# Reshaping a nanobody interface on an ArsR-type domain

## The target and its site

The target is an HTH arsR-type domain-containing protein from Eubacteriales. Proteins of this family are typically bacterial transcription regulators.

Target sequence: MEHITYESLKKAEVIFRALADQTRLRIVRILFLGGESTVCELVDALQVPQYSVSRHLSILRHANIVNERREGAWRYYSALVKSESFAGKLLTIIGANLSEEQLELDLEMYKKRLSLRVDGKCVIGTDT

The site combines two surfaces. One is largely nonpolar, with Phe32, Leu33, Leu80, Val81, Gly88 and Thr92. The other is strongly acidic, with Glu100, Glu101, Glu104 and Glu108, and has Lys111 close by.

The binder is a nanobody, a single antibody domain that makes contact mainly through three loops, CDR1 to CDR3. Residues are numbered sequentially along each chain.

Starting binder sequence: EVQLQASGGGLVQAGGSLRLSCAASGSGSRPIYMAWYRQSPGKERELVAKSAGNYKRYADSVKGRFTISNDAAKNTVDLQMNSLKPEDTAVYYCNAYFLRYDDDYIRTLDVWGQGTQVTVSS

In silico complex, binder last:
Amino acid sequence: MEHITYESLKKAEVIFRALADQTRLRIVRILFLGGESTVCELVDALQVPQYSVSRHLSILRHANIVNERREGAWRYYSALVKSESFAGKLLTIIGANLSEEQLELDLEMYKKRLSLRVDGKCVIGTDT
Amino acid sequence: EVQLQASGGGLVQAGGSLRLSCAASGSGSRPIYMAWYRQSPGKERELVAKSAGNYKRYADSVKGRFTISNDAAKNTVDLQMNSLKPEDTAVYYCNAYFLRYDDDYIRTLDVWGQGTQVTVSS
């Protein structure tokens, strides 16, 4: 069943500006397809410096594309969006219709990095 | 519910060929990627071939001998295995990665088939 969701022009501009960056597209694709992640997990998957990943996550969070939660000493980021929202449709396109070697390597490296979690939680992180 | 069915395994002499097929049921959308893995007794499951859009990747041990492709007539994702060696003996599993839509959120779904035995005799 089709459910039409409308977005304001101003919010659409904010979303598109936040997504107009190759590194942010890579981050969003990993989070959307791979699930919630810490900064260090994204650093390892993308081979991008931690300060850069953190800055990009902040930009994405202010655009309401990425959510943050804390658990103990760790901050977890996710791209969990409502399925019929404007952002949800864009993330579906980014996840399903954007594919090239770098993006697939990102996801492979990310999934390999997840094997370092214990009981579903990150234990190897920023002090490495 | 999405399910994957792998078929086409069997016994073949070294140097022979087999074609494995993977069919998905219960999904309304195309998978983000499909892959073939294999597992020999006592070893970890290893990637054999992966297909995502135009991107394809093969394990070094099978490159040049195996080909992953879509078969539109059968609506399957196939693994053509040529020049088979005894080392290729394993259970072969197909794997697919889907987007699933529910009432509230978009989620991902990592689906595995049961597996099909490939045995290559020397």

In the starting model, the binder's Lys50 and Arg57 in CDR2 form salt bridges in the acidic patch, while Leu99, Tyr105 and Ile106 in CDR3 cover nonpolar ground. Everything here is computed, structures and outcomes alike: none of these binders has been made or tested, and every effect on binding is a prediction.

## Step 1: G28N/R30K

The G28N/R30K variant is predicted to bind more strongly. Both replacements sit in CDR1, and neither the old nor the new side chains hold steady contact with the target. Arg57 even loses its packing on the target's Glu108, though not its salt bridge, so the contacts do not explain the gain. Asn28 and Lys30 are carried forward together, their separate effects unknown.

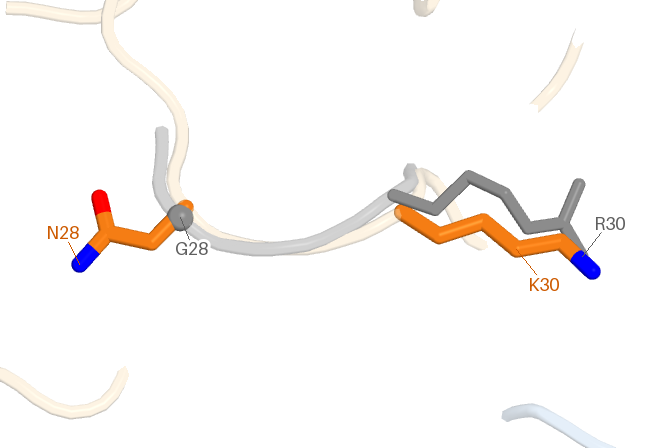
Close-up of G28N/R30K, with the old side chains in gray and the new ones in orange; no target residue is close enough to be drawn. In every panel, a dashed line is a polar contact in that particular model; a bond that most other predictions lack is treated as absent in the text.

## Step 2: A52H/R57N

The predicted affinity for A52H/R57N is compromised. Both positions are in CDR2. His52 gains hydrogen bonds to the target's Arg29, Glu104 and the backbone of Gly95 and Ala96, but Asn57 has no steady contact where Arg57 had paired with Glu108. Losing that positive charge may outweigh the new bonds, although the pair cannot show which replacement matters. The current lead stays as it was.

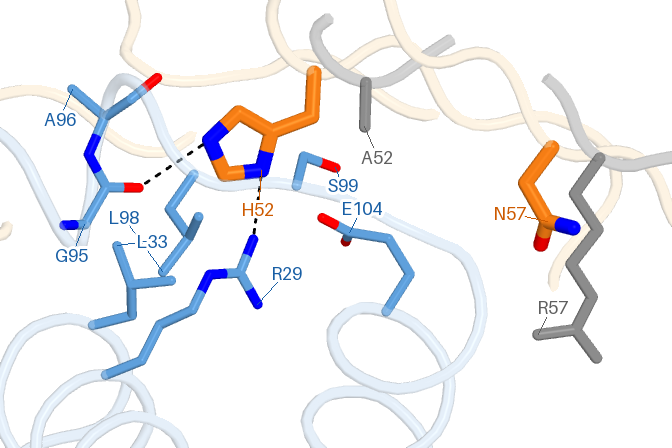
Close-up of A52H/R57N, with the target's Arg29, Gly95, Ala96, Ser99 and Glu104 among the residues drawn.

## Step 3: N54G

Swap in N54G, also in CDR2, and the binder is predicted to end up weaker. The backbone of Asn54 hydrogen-bonds to the target's Ser99; Gly54 makes no steady contact. Tyr55 loses its own backbone bond to Ser99, and Tyr97 its bond to the backbone of Leu33. Glycine, having no side chain, may leave the loop less well held. Asn54 is retained.

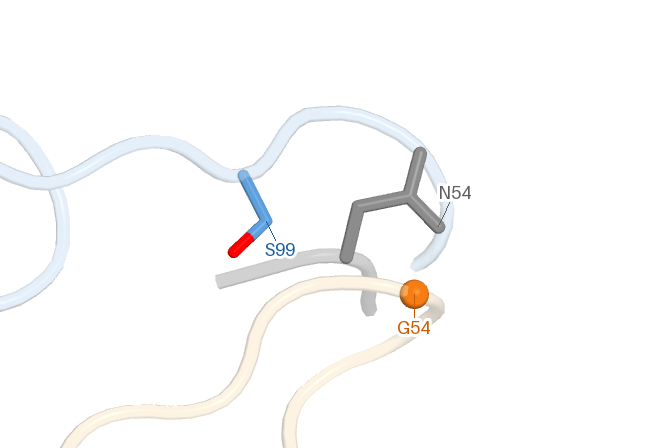
Close-up of N54G beside the target's Ser99.

## Step 4: Y55D

Compared with the current lead, Y55D yields a binder expected to grip the target less firmly. Tyr55 lies in CDR2 against the target's Glu100, Glu101 and Glu104, with a backbone hydrogen bond to Ser99. Asp55 contacts only Ser99, the whole binder shifts, and Lys50 loses its salt bridge with Glu108. A likely reason is charge: an acid is poorly suited to a cluster of glutamates. Tyr55 stays.

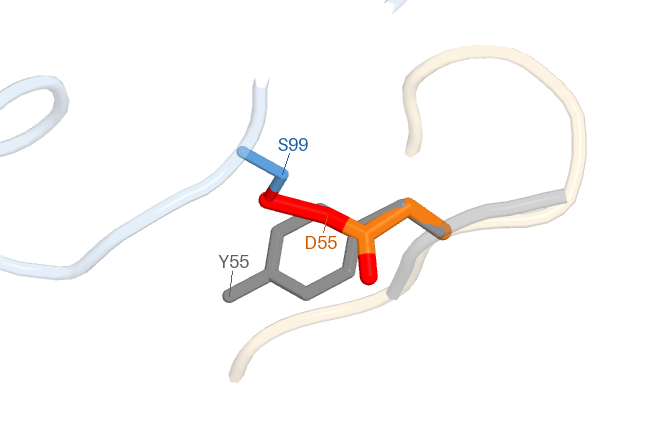
Close-up of Y55D near the target's Ser99, with the old binder laid onto the new pose.

## Step 5: D103G

From what the model says, D103G likely has little or no effect on binding. Asp103, in CDR3, only grazes the target's Ser83, and Gly103 does the same. Ile106 loses its packing on Gly88, apparently at no real cost. A side chain this lightly engaged probably has little to lose. The replacement is not carried forward.

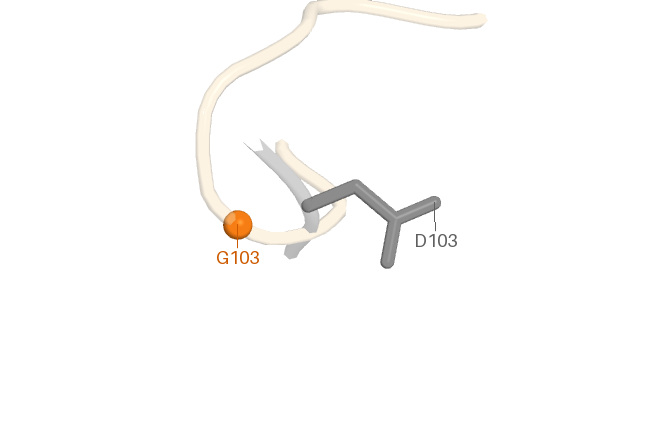
Close-up of D103G, where no target residue is close enough to be drawn.

## Step 6: R57P

The interface after R57P is plausibly less stable. Arg57 forms a salt bridge with the target's Glu108, while Pro57 has no steady contact. Ile106 also loses its packing on Gly88, but the same loss accompanied D103G without clear harm. The missing positive charge is the likelier cause. Arg57 remains in the current lead.

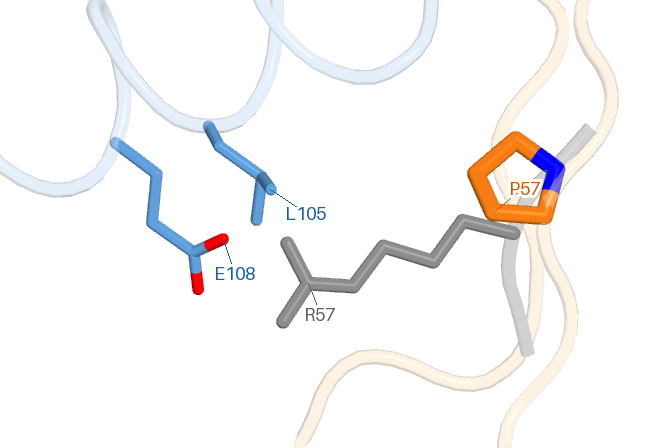
Close-up of R57P, with the target's Leu105 and Glu108.

## Step 7: L99V

The L99V variant is predicted to bind far less strongly. Leu99, in CDR3, packs on the target's Phe32. With Val99 the model no longer settles on a trustworthy placement of the binder, so there are no new contacts to compare. Valine is smaller than leucine and may fill the space beside Phe32 less well, but that is only a guess. Leu99 is kept.

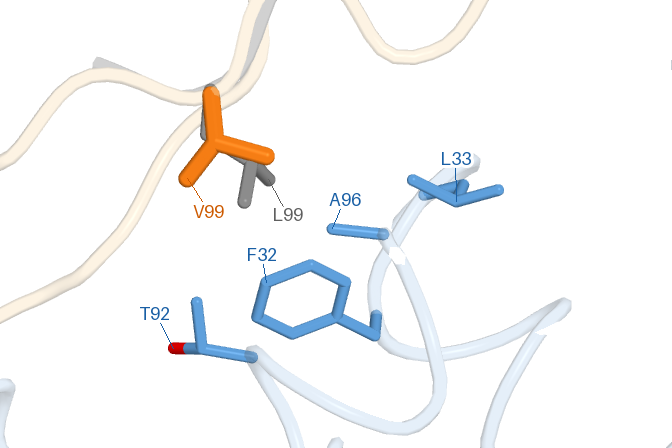
Close-up of L99V, with the target's Phe32, Leu33, Thr92 and Ala96.

## Step 8: R57I

The predicted affinity for R57I is compromised. Ile57 does find a contact, packing on the target's Leu105, and Tyr37 gains a hydrogen bond to Glu108. The salt bridge between residue 57 and Glu108 is gone, however. Nonpolar contact apparently does not make up for the lost charge in this acidic patch. Arg57 stays again.

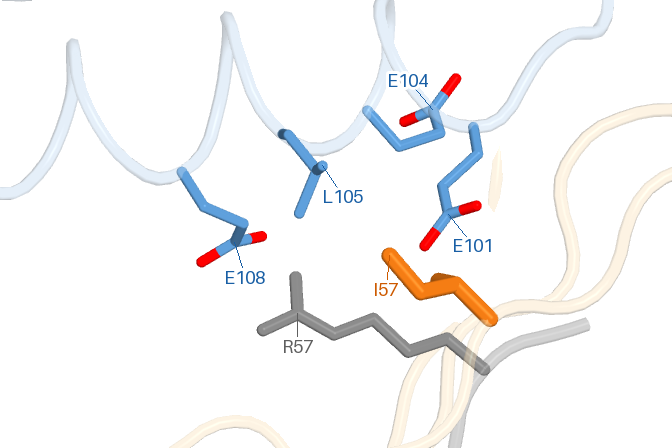
Close-up of R57I, with the target's Glu101, Glu104, Leu105 and Glu108.

## Step 9: Y105T

Swap in Y105T and the binder is modelled as a weaker one. Tyr105, in CDR3, packs across the target's Leu80, Val81 and Lys82; Thr105 only skims Val81. The smaller side chain probably leaves much of that surface uncovered. Tyr105 is retained.

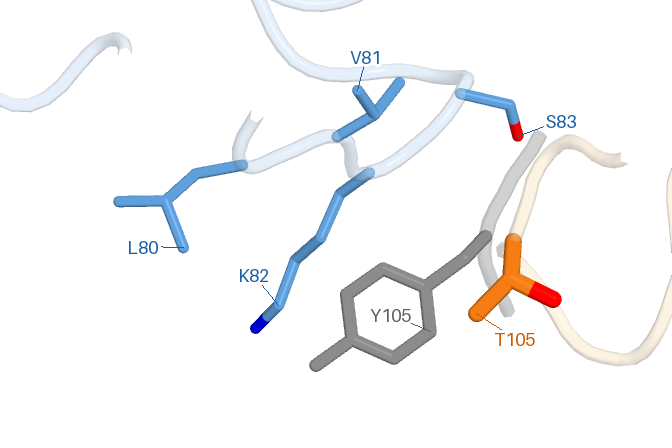
Close-up of Y105T, with the target's Leu80, Val81, Lys82 and Ser83.

## Step 10: Y101F

Compared with the current lead, Y101F yields a binder predicted to grip the target more firmly. Tyr101, in CDR3, lies only loosely against the target's Ser83 and Thr92. Phe101 packs on Thr92, and Leu99 now does too, although Thr108 loses a hydrogen bond to the backbone of Leu33. Phenylalanine keeps the aromatic ring but drops the polar hydroxyl, which may suit this packing. Phe101 joins the current lead.

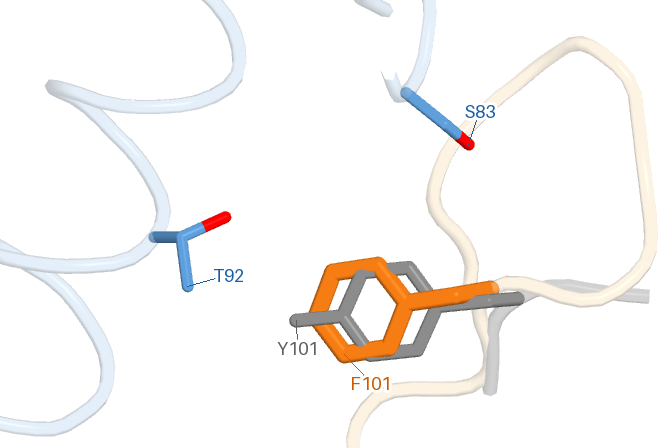
Close-up of Y101F, with the target's Ser83 and Thr92.

## Step 11: Y33F

From what the model says, Y33F likely diminishes binding. This is the same exchange in CDR1, but here Tyr33 hydrogen-bonds to the target's Lys111. Phe33 cannot, and only brushes Leu107 and Lys111. The backbone bonds from Asn54 and Tyr55 to Ser99 also disappear. Loss of the hydroxyl is the simplest explanation. Tyr33 stays.

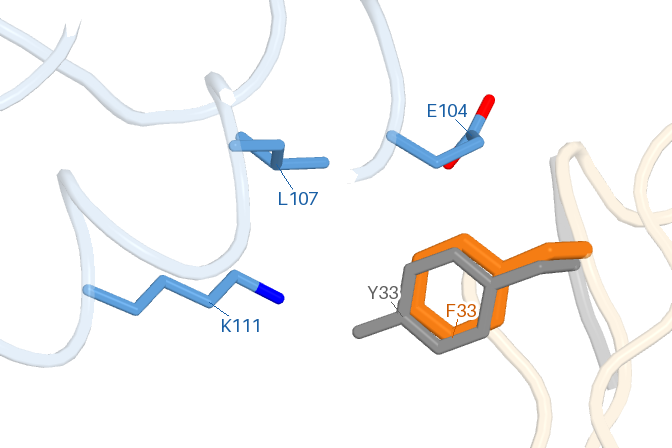
Close-up of Y33F, with the target's Glu104, Leu107 and Lys111.

## Step 12: L99I/I106L

The interface after L99I/I106L is plausibly far less stable. Yet both CDR3 residues keep their listed contacts: position 99 with the target's Phe32 and Thr92, position 106 with Phe32, Ser83, Gly88 and the backbone of Val81. Only Ile32's packing on Ala96 is lost. The contacts do not account for so large a drop, nor can the pair be separated. Leu99 and Ile106 remain.

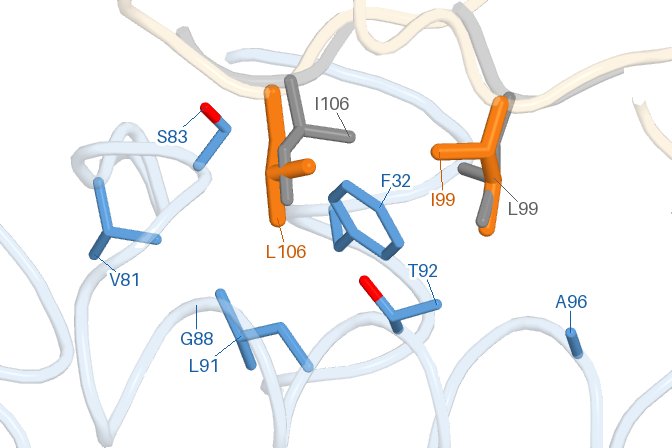
Close-up of L99I/I106L, with the target's Phe32, Val81, Ser83, Gly88 and Thr92 among the residues drawn.

## Step 13: Y97L

The Y97L variant is predicted to bind more strongly. Tyr97, in CDR3, packs on the target's Leu33 and Lys111 and hydrogen-bonds to the backbone of Leu33. Leu97 keeps only the packing on Leu33, while Lys50 gains packing on Glu104. A nonpolar side chain may simply suit Leu33 better. Leu97 is carried forward.

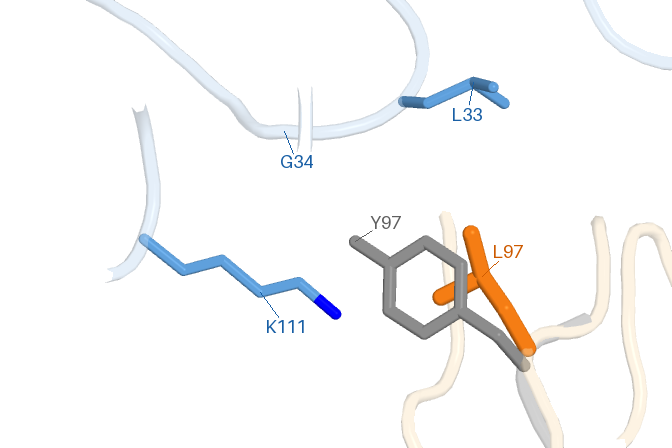
Close-up of Y97L, with the target's Leu33, Gly34 and Lys111.

## Step 14: Y55L

The predicted affinity for Y55L is improved. Leu55 still packs on the target's Glu100 and Glu101 but leaves Glu104, and the backbone bonds from Ala52, Asn54 and residue 55 to Ser99 are lost. In return, Arg57 adds a salt bridge with Glu101, and Leu47 packs on Glu108. That extra charge pairing may offset the losses. Leu55 enters the current lead.

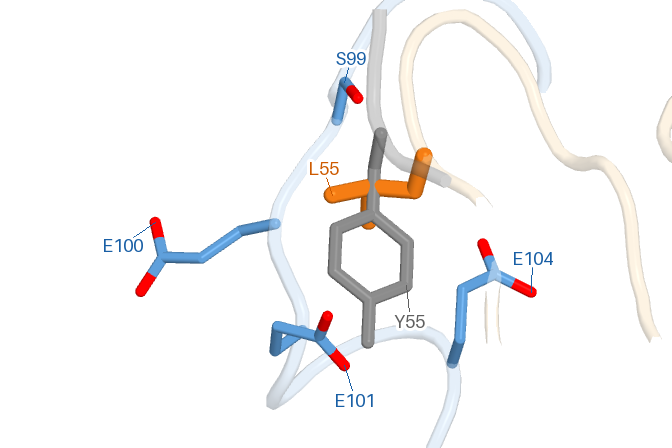
Close-up of Y55L, with the target's Ser99, Glu100, Glu101 and Glu104.

## Step 15: D102T

Swap in D102T and the binder is predicted to bind about as well as the current lead. The CDR3 residue hydrogen-bonds to the target's Ser83 through its backbone, and Thr102 keeps that bond. This contact does not depend on the side chain, which may explain the tolerance. Asp102 stays.

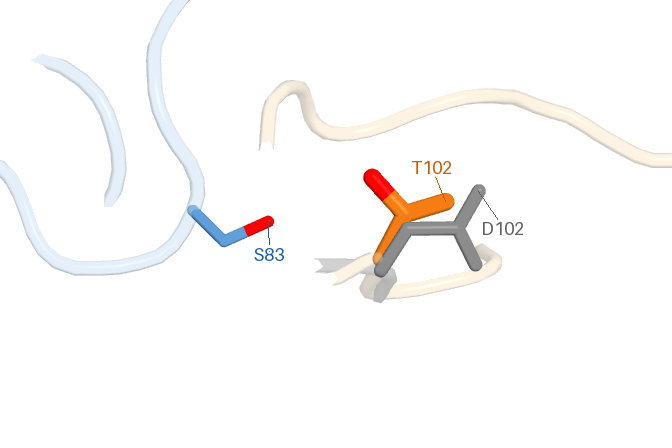
Close-up of D102T beside the target's Ser83.

## The resulting design

The overall best is the lead reached with Y55L. It carries G28N, R30K, Y55L, Y97L and Y101F, and is predicted to bind far better than the starting design.

Final binder sequence: EVQLQASGGGLVQAGGSLRLSCAASGSNSKPIYMAWYRQSPGKERELVAKSAGNLKRYADSVKGRFTISNDAAKNTVDLQMNSLKPEDTAVYYCNALFLRFDDDYIRTLDVWGQGTQVTVSS

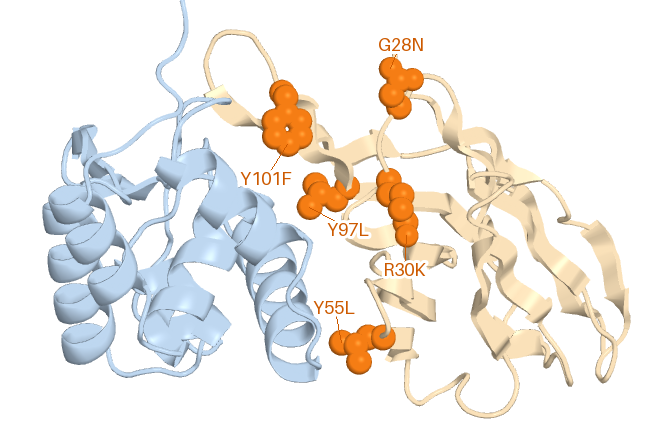
The whole final complex, with the target in pale blue, the binder in pale orange and the side chains that differ from the start as orange spheres.

## What this target wants from a binder

The predictions favor positive charge facing the target's acidic patch. Arg57 is the clearest case: proline and isoleucine each weaken predicted binding, as does asparagine alongside A52H. Lys50 pairs with Glu104 and Glu108, but was never varied. At position 55, leucine is favored over tyrosine, and aspartate should be avoided.

On the nonpolar side, the predictions favor leucine at 97, phenylalanine at 101 and a large aromatic such as tyrosine at 105. Leucine at 99 looks especially sensitive: valine is strongly disfavored, and isoleucine fared badly too, though only together with I106L. Position 106 therefore remains unresolved.

The predictions favor keeping the hydroxyl of Tyr33, which bonds to Lys111, but that is no general rule: at 97 and 101, side chains without a hydroxyl do better, even though Tyr97 had a hydrogen bond to give up. Asn54 is favored over glycine. Positions 102 and 103 tolerate the changes tried, while the benefit of Asn28 with Lys30 is predicted but unexplained. Contact lists alone, then, are an incomplete guide.